# Reading a Nanobody Interface, Swap by Swap

## The surface the binder covers

The target is a DUF5753 domain-containing protein from Mycobacterium, and the sequence shown may be only one of its domains. The binder, a nanobody, covers a continuous patch built from helices, strand residues and the loops beside them. The structures are modelled, and every verdict on binding here rests on computed interface scores, not on laboratory measurement.

Target sequence: MNTLTAQQLVNAITDAGLPVPGSHDVSGLRCPQVGCLDDIESDTISVMTFPSTGRAELYAGSIPDMFQIANVVVRFDASVPPGNRRSYETVLARTLE

Starting binder, the first parent sequence: QVQLVESGGGVVQAGGSLRLSCAASGSISNVAAMAWYRQAPGNVRRLVAAISVGDGRINYEDSVRGRFTISRDNAENTVSLQMNSLKPEDTAIYYCNVATPRPRPAGYDFSWGQGTQVTVSS

Predicted starting complex, target first:
Amino acid sequence: MNTLTAQQLVNAITDAGLPVPGSHDVSGLRCPQVGCLDDIESDTISVMTFPSTGRAELYAGSIPDMFQIANVVVRFDASVPPGNRRSYETVLARTLE
Amino acid sequence: QVQLVESGGGVVQAGGSLRLSCAASGSISNVAAMAWYRQAPGNVRRLVAAISVGDGRINYEDSVRGRFTISRDNAENTVSLQMNSLKPEDTAIYYCNVATPRPRPAGYDFSWGQGTQVTVSS
């Protein structure tokens, strides 16, 4: 089970040289609504974590264009090309093991 | 903006059935998903069932799979939840939800109904 926060995952992404401009922690608004632990939104990517892999999987499968790994769910802005999305996904996979 | 009107809640005995309905109106052309969430007292709101609008993919929380059926009527922009074999642990306020993509920041805007109470007595 992943214990890293959404902010720690965003930090791993930026440390790898990938842009996450305009990031804001929206956990206080979003998570009471949908049951996440935290949620960071930005111009390129949004990163959510959930209390379990099963809850993350349910959420990611319920809304289009979500990437899910472990207890983490990610959405990309439409301006991020599919090839570039793989770079973010690779960093997340390595960070989460 | 998206407006959601829920109906169909009530009190029912264990083993009974209820059908919830939610009509969506307003700026609904970009709706990506429609869903039902529920919240029991003292708990966080949790996803129960959802439909992706584009491909029609349906997902259920494990505890309701096989008992609940979510359906969507495109012509009326209505999402419904047929709840069969109801149990006391299904007691909650049920909320209709719509997710709309937005360009920035990356993520979705969520619209919510007012909630409808479902109470299952033993």

Residues are numbered sequentially along each chain, so binder numbers may differ from the usual antibody schemes.

On the target, Arg30, Val34, Leu58, Tyr59 and Gly61 lie in helices, Glu41, Ile45 and Arg75 in strands, and Ser42, Ile63, Pro64 and Met66 in loops. The binder's CDR1 and CDR2 sit over the stretch from Gly61 to Pro64. Its long CDR3 spans the rest, from Arg30 to Arg75, while framework residues such as Tyr37 and Trp112 lean on Val34.

## Around Val34, Tyr59 and Ile63

Phe110 sits in the binder's CDR3. How does the F110Y mutant compare with the parent sequence?

It ranks worse, so Phe110 stays. In the parent, Phe110 rests against the target's Val34, Tyr59 and Ile63. Tyr110 keeps all three neighbors, adds Arg30 and forms a hydrogen bond to Tyr59. These contacts look richer, so they do not explain the lower rank.

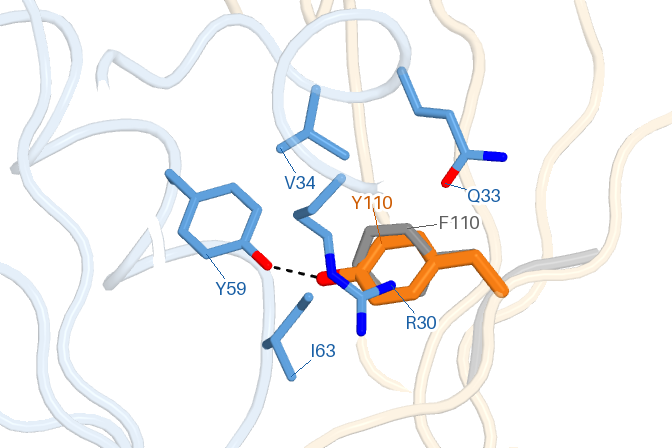
Close-up of F110Y, with the old side chain gray, the new one orange and target residues Arg30, Gln33, Val34, Tyr59 and Ile63 blue. Each close-up shows one of several predicted models, with close polar atoms joined by dashes; the text counts only contacts that most of the models share.

Ala33 belongs to CDR1. What happens in the A33F mutant?

The swap is strongly disfavored by the calculation, and Ala33 is kept. Ala33 lies against the target's Ile63, but the model finds no reliable placement for Phe33. A likely reason is size: a large ring has to fit where a single methyl group sat.

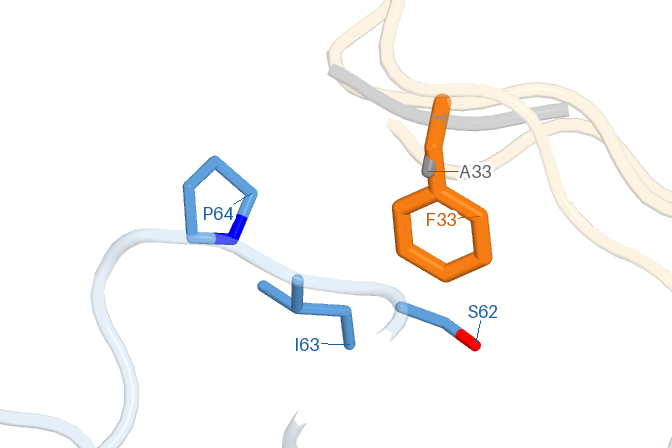
Close-up of A33F, with target residues Ser62, Ile63 and Pro64.

Back at Phe110, what does a larger aromatic do in the F110W mutant?

It is inferior by the score, and the parent sequence is unchanged. Trp110 still meets the target's Tyr59 and Ile63 and adds Arg30, but it loses Val34. The bigger ring system may simply fit this spot less well than Phe.

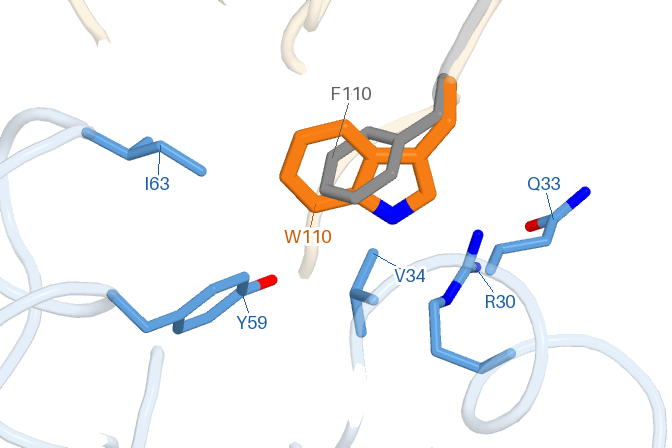
Close-up of F110W, with target residues Arg30, Gln33, Val34, Tyr59 and Ile63.

## Along Gly61 to Pro64

Ser52 and Asn59 are both in CDR2. How does the S52T/N59Y mutant fare?

The pair is predicted to be very harmful, and neither swap is carried forward. Ser52 only brushes the target's Gly61, Ser62 and Pro64, whereas the Asn59 side chain hydrogen-bonds to the backbone of Gly61. With both residues changed, neither has a dependable modelled position. Added bulk may be to blame, but the pair cannot show which swap does the damage.

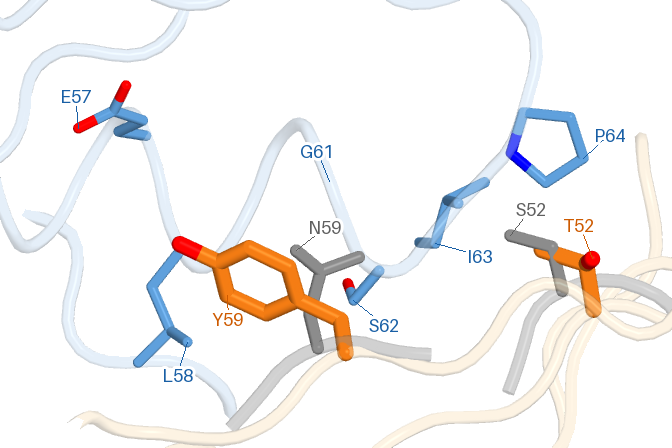
Close-up of S52T/N59Y, with target residues Glu57, Leu58, Gly61, Ser62, Ile63 and Pro64.

Arg57 is another CDR2 residue. Is R57Y helpful, harmless or harmful?

It ranks far worse, so Arg57 remains. The Arg57 side chain hydrogen-bonds to the backbone of the target's Gly61. Tyr57 gets no trustworthy placement, so there is no replacement contact to point to. Losing a long, charged side chain that reaches Gly61 is a plausible cause.

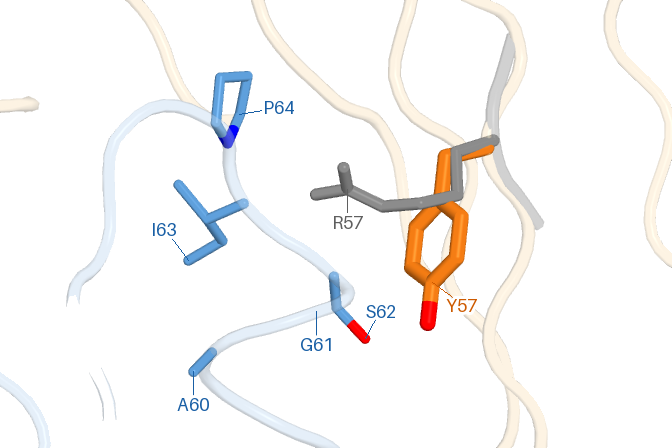
Close-up of R57Y, laid onto the earlier design's pose, with target residues Ala60, Gly61, Ser62, Ile63 and Pro64.

Phe110 faces the end of this stretch as well. What if its ring is removed, as in the F110V mutant?

The calculation disfavors this swap by a wide margin, and Phe110 stays again. Phe110 touches the target's Val34, Tyr59 and Ile63, while Val110 holds no steady contact with the target at all. Valine is probably too small to fill the space of the ring.

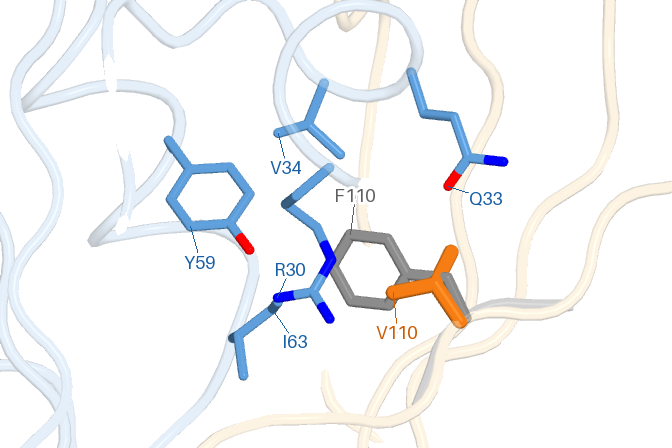
Close-up of F110V, with target residues Arg30, Gln33, Val34, Tyr59 and Ile63.

Ser52 can also be changed alone. How does the S52R mutant rank?

It ranks better, and the parent sequence now carries Arg52. Where Ser52 made only light contact, the Arg52 side chain hydrogen-bonds to the backbone of the target's Gly61 and lies against Ser62 and Pro64. In exchange, Asn59 gives up its own hydrogen bond to Gly61. The gain plausibly comes from arginine's longer reach.

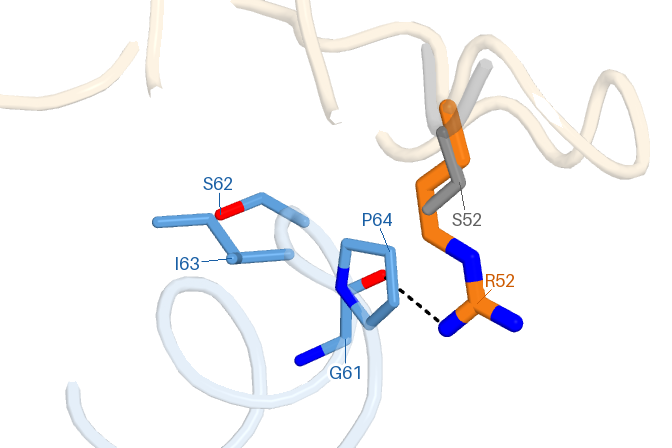
Close-up of S52R, with target residues Gly61, Ser62, Ile63 and Pro64.

## Facing Arg30, Glu41 and Ser42

Arg102 is a charged residue in CDR3. What does R102Y do?

It is predicted to be harmful, and Arg102 is retained. Arg102 forms a salt bridge with the target's Glu41, although it also sits near Arg30, which has the same charge. Tyr102 makes only a faint contact with Arg75, and Arg104 nearby loses its contact with Asp43. The lost attraction to Glu41 probably outweighs any relief from Arg30.

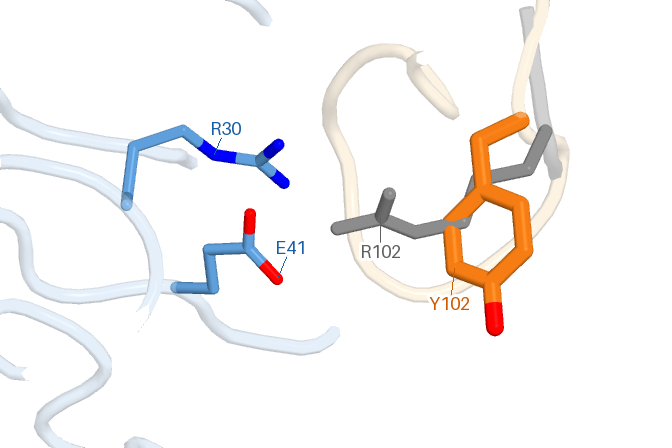
Close-up of R102Y, with target residues Arg30 and Glu41.

Further along CDR3 lie Ala106 and Tyr108. How does the A106P/Y108L mutant compare?

It is far inferior by the score, so both original residues stay. Ala106 shares a backbone hydrogen bond with the target's Ser42 and rests on Ile45 and Asp77. Tyr108 contacts Ile63, Met66 and Arg75, and it hydrogen-bonds to Arg30 through its own backbone and to the Pro64 backbone through its side chain. Neither new residue is placed with confidence. Proline's restricted backbone is a reasonable suspect, but the two swaps are not separated here.

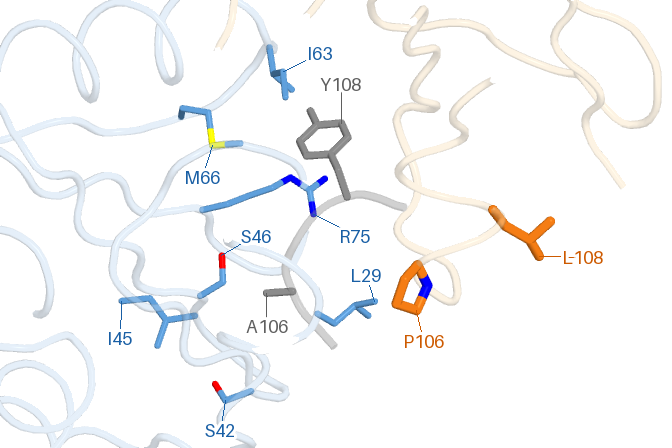
Close-up of A106P/Y108L, laid onto the earlier design's pose, with target residues Leu29, Ser42, Ile45, Ser46, Ile63, Met66 and Arg75.

## Ser62 and Ile63 again

Arg52 in CDR2 and Ala99 in CDR3 can be changed together. Where does the R52T/A99Y mutant land?

It ranks far worse, and the parent sequence keeps Arg52 and Ala99. Thr52 touches only the target's Pro64, losing the hydrogen bond to Gly61 and the contact with Ser62. Tyr99 still lies on Ile63, as Ala99 does. Arg57 and Asn59 gain hydrogen bonds to the Gly61 backbone, yet the score does not recover. Losing arginine's reach may matter, though Tyr99 could share the blame.

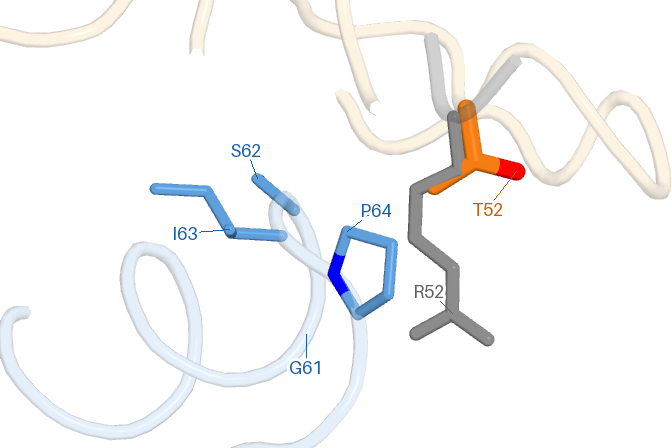
Close-up of R52T, with target residues Gly61, Ser62, Ile63 and Pro64.

Is a small polar residue acceptable in CDR1, as in the A33T mutant?

It is predicted to be harmless, scoring about level with the parent sequence, which keeps Ala33. Thr33 trades contact with the target's Ile63 for a side-chain hydrogen bond to the backbone of Ser62, while Ala99 loses its own contact with Ile63. These changes may roughly cancel, and threonine is still small.

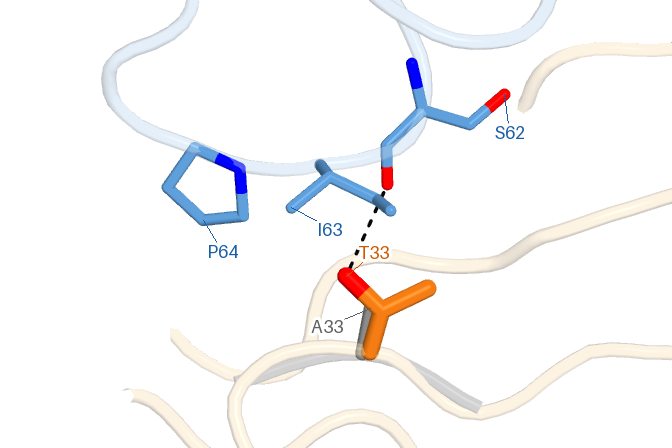
Close-up of A33T, with target residues Ser62, Ile63 and Pro64.

Ala50 and Arg52 are CDR2 neighbors. What is the verdict on the A50D/R52N mutant?

The calculation disfavors it heavily, and neither swap is kept. Ala50 lies against the target's Ser62, and Arg52 holds the Gly61 backbone while touching Ser62 and Pro64. The model cannot settle either replacement. Asparagine is shorter than arginine and aspartate brings a negative charge, but their effects cannot be told apart.

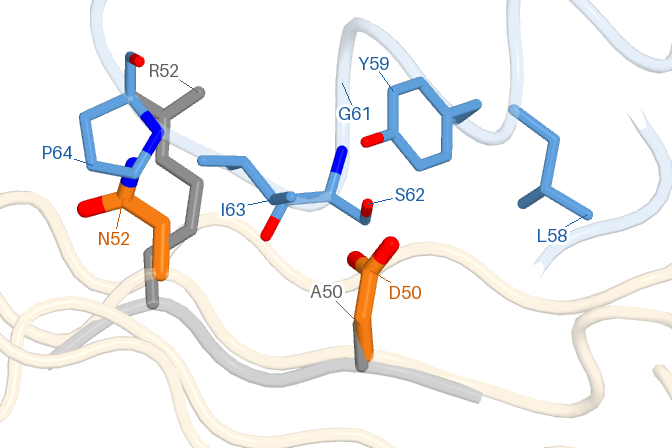
Close-up of A50D/R52N, laid onto the earlier design's pose, with target residues Leu58, Tyr59, Gly61, Ser62, Ile63 and Pro64.

What about pairing CDR1 with CDR3 in the A33Y/Y108E mutant?

This pair is predicted to be severely harmful, so Ala33 and Tyr108 remain. Tyr33 meets the target's Ser62 and Ile63. Glu108 gains salt bridges with Arg30 and Arg75 and a hydrogen bond to Tyr59, but it loses Met66 and the Pro64 backbone. Elsewhere, Tyr37 leaves Val34, Arg45 loses a backbone hydrogen bond with Gly35, and Arg52 loses its bond to Gly61 as Asn59 gains one. The new charge pairs may not repay this wider disruption, whichever swap causes it.

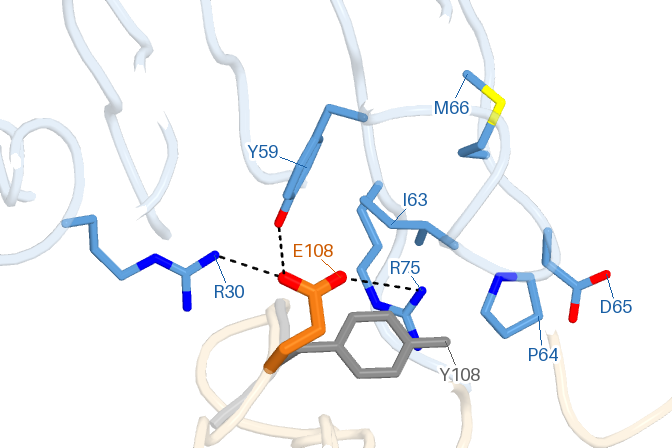
Close-up of Y108E, with target residues Arg30, Tyr59, Ile63, Pro64, Asp65, Met66 and Arg75.

## From Glu41 to Arg75

Arg102 can be replaced by another positive residue. How does R102K score?

It ranks worse, leaving Arg102 in place. Lys102 keeps the salt bridge with the target's Glu41 and the nearness to Arg30, so the contacts do not explain the drop. Positive charge alone is evidently not enough to match arginine here.

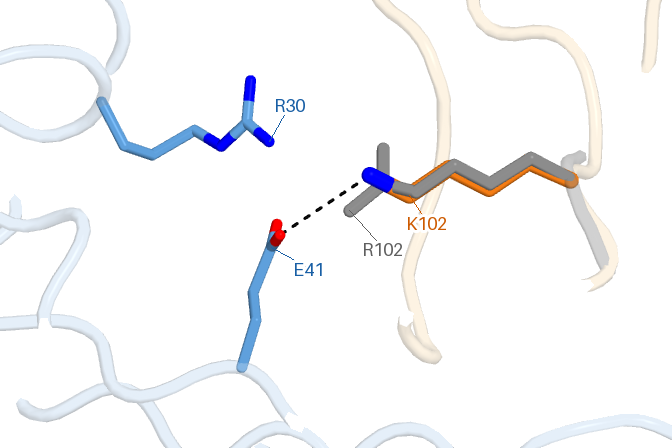
Close-up of R102K, with target residues Arg30 and Glu41.

Pro105 and Tyr108 flank the CDR3 turn around Ala106. How does the P105G/Y108L mutant do?

It is superior by the score, and both swaps join the parent sequence. Pro105 rests on the target's Glu41 and Ser42, while Gly105 instead makes a backbone hydrogen bond to Asp77. Leu108 keeps its backbone bond to Arg30 and its contacts with Ile63 and Arg75, but gives up Met66 and the Pro64 bond. Ala106 gains backbone hydrogen bonds to Ser46 and Arg75 and contact with Ser46, though it leaves Asp77, and Arg104 leaves Asp43. Glycine's flexibility may help the loop settle, but the credit belongs to the pair.

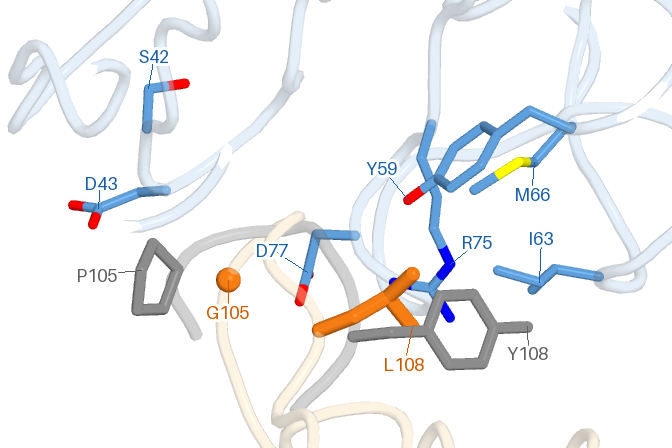
Close-up of P105G/Y108L, with target residues Ser42, Asp43, Tyr59, Ile63, Met66, Arg75 and Asp77.

Does an acidic residue suit position 108, as in the L108D mutant?

The swap is disfavored by the calculation, and Leu108 stays. Asp108 gains a salt bridge with the target's Arg75 and keeps the backbone bond to Arg30, but loses Ile63. Ala106 also loses its backbone bonds to Ser46 and Arg75, and Gly107 loses its own to Arg75. A charged group is probably a poor substitute for a greasy one beside Ile63.

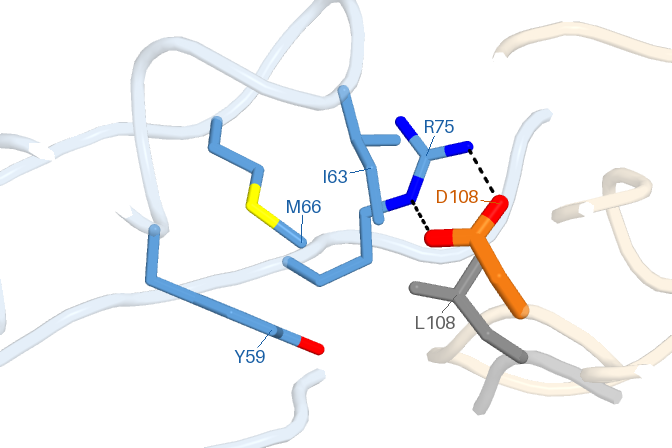
Close-up of L108D, with target residues Tyr59, Ile63, Met66 and Arg75.

How does the N59I/L108Y mutant, which changes CDR2 and restores tyrosine in CDR3, compare?

It is inferior by the score, and neither swap is adopted. Asn59, by now only lightly in contact, becomes an Ile59 that rests on the target's Leu58 and Gly61. Tyr108 regains Met66 and the hydrogen bond to the Pro64 backbone. Contacts are added at both positions, so they do not explain the result, and the pair leaves the cause open.

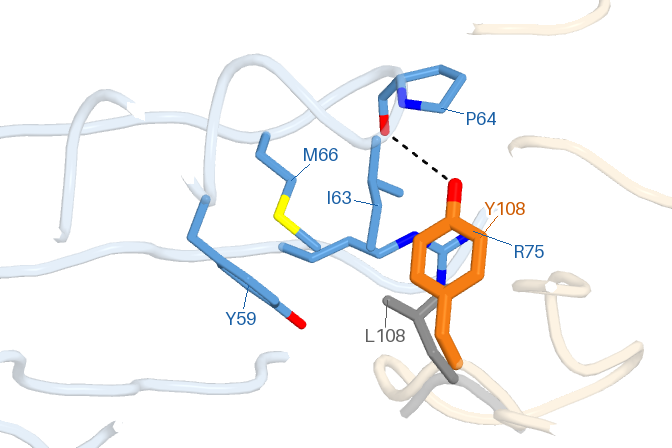
Close-up of L108Y, with target residues Tyr59, Ile63, Pro64, Met66 and Arg75.

## The whole interface

The best design overall carries S52R, P105G and Y108L, and it ranks far better than the starting binder. Its interface is modelled with confidence, but whether it truly binds remains unknown.

Final binder sequence: QVQLVESGGGVVQAGGSLRLSCAASGSISNVAAMAWYRQAPGNVRRLVAAIRVGDGRINYEDSVRGRFTISRDNAENTVSLQMNSLKPEDTAIYYCNVATPRPRGAGLDFSWGQGTQVTVSS

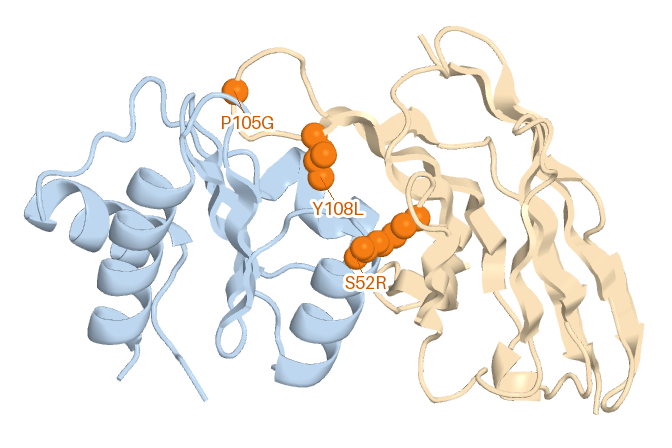
The whole final complex, with the target pale blue, the binder pale orange and the side chains that differ from the start shown as orange spheres.

## What this target wants from a binder

The predictions favor a long, polar reach toward Gly61. Arg52 supplies it, and the mutants with threonine or asparagine there all rank far worse, though each carries a second swap. Arg57 is also best left alone, at least against tyrosine.

Beside Ile63, the predictions favor a small residue at position 33: alanine and threonine score alike, while phenylalanine is far worse. Near Val34 and Tyr59, position 110 calls for an aromatic ring, with Phe ahead of Tyr and Trp, and Val far behind.

Opposite Glu41, arginine is preferred at 102 over both tyrosine and lysine. Along the strand residues, Gly105 and Leu108 work well as a pair. Acidic residues at 108 are best avoided even though they can pair with Arg75, with the evidence clearest for aspartate, which was tried alone. Proline at 106 is a risk, though it was tried only alongside Y108L.

The broadest lesson is that extra contacts do not guarantee a better predicted binder. Several mutants gain hydrogen bonds or salt bridges and still rank worse, so a new contact is best weighed against what the rest of the interface gives up.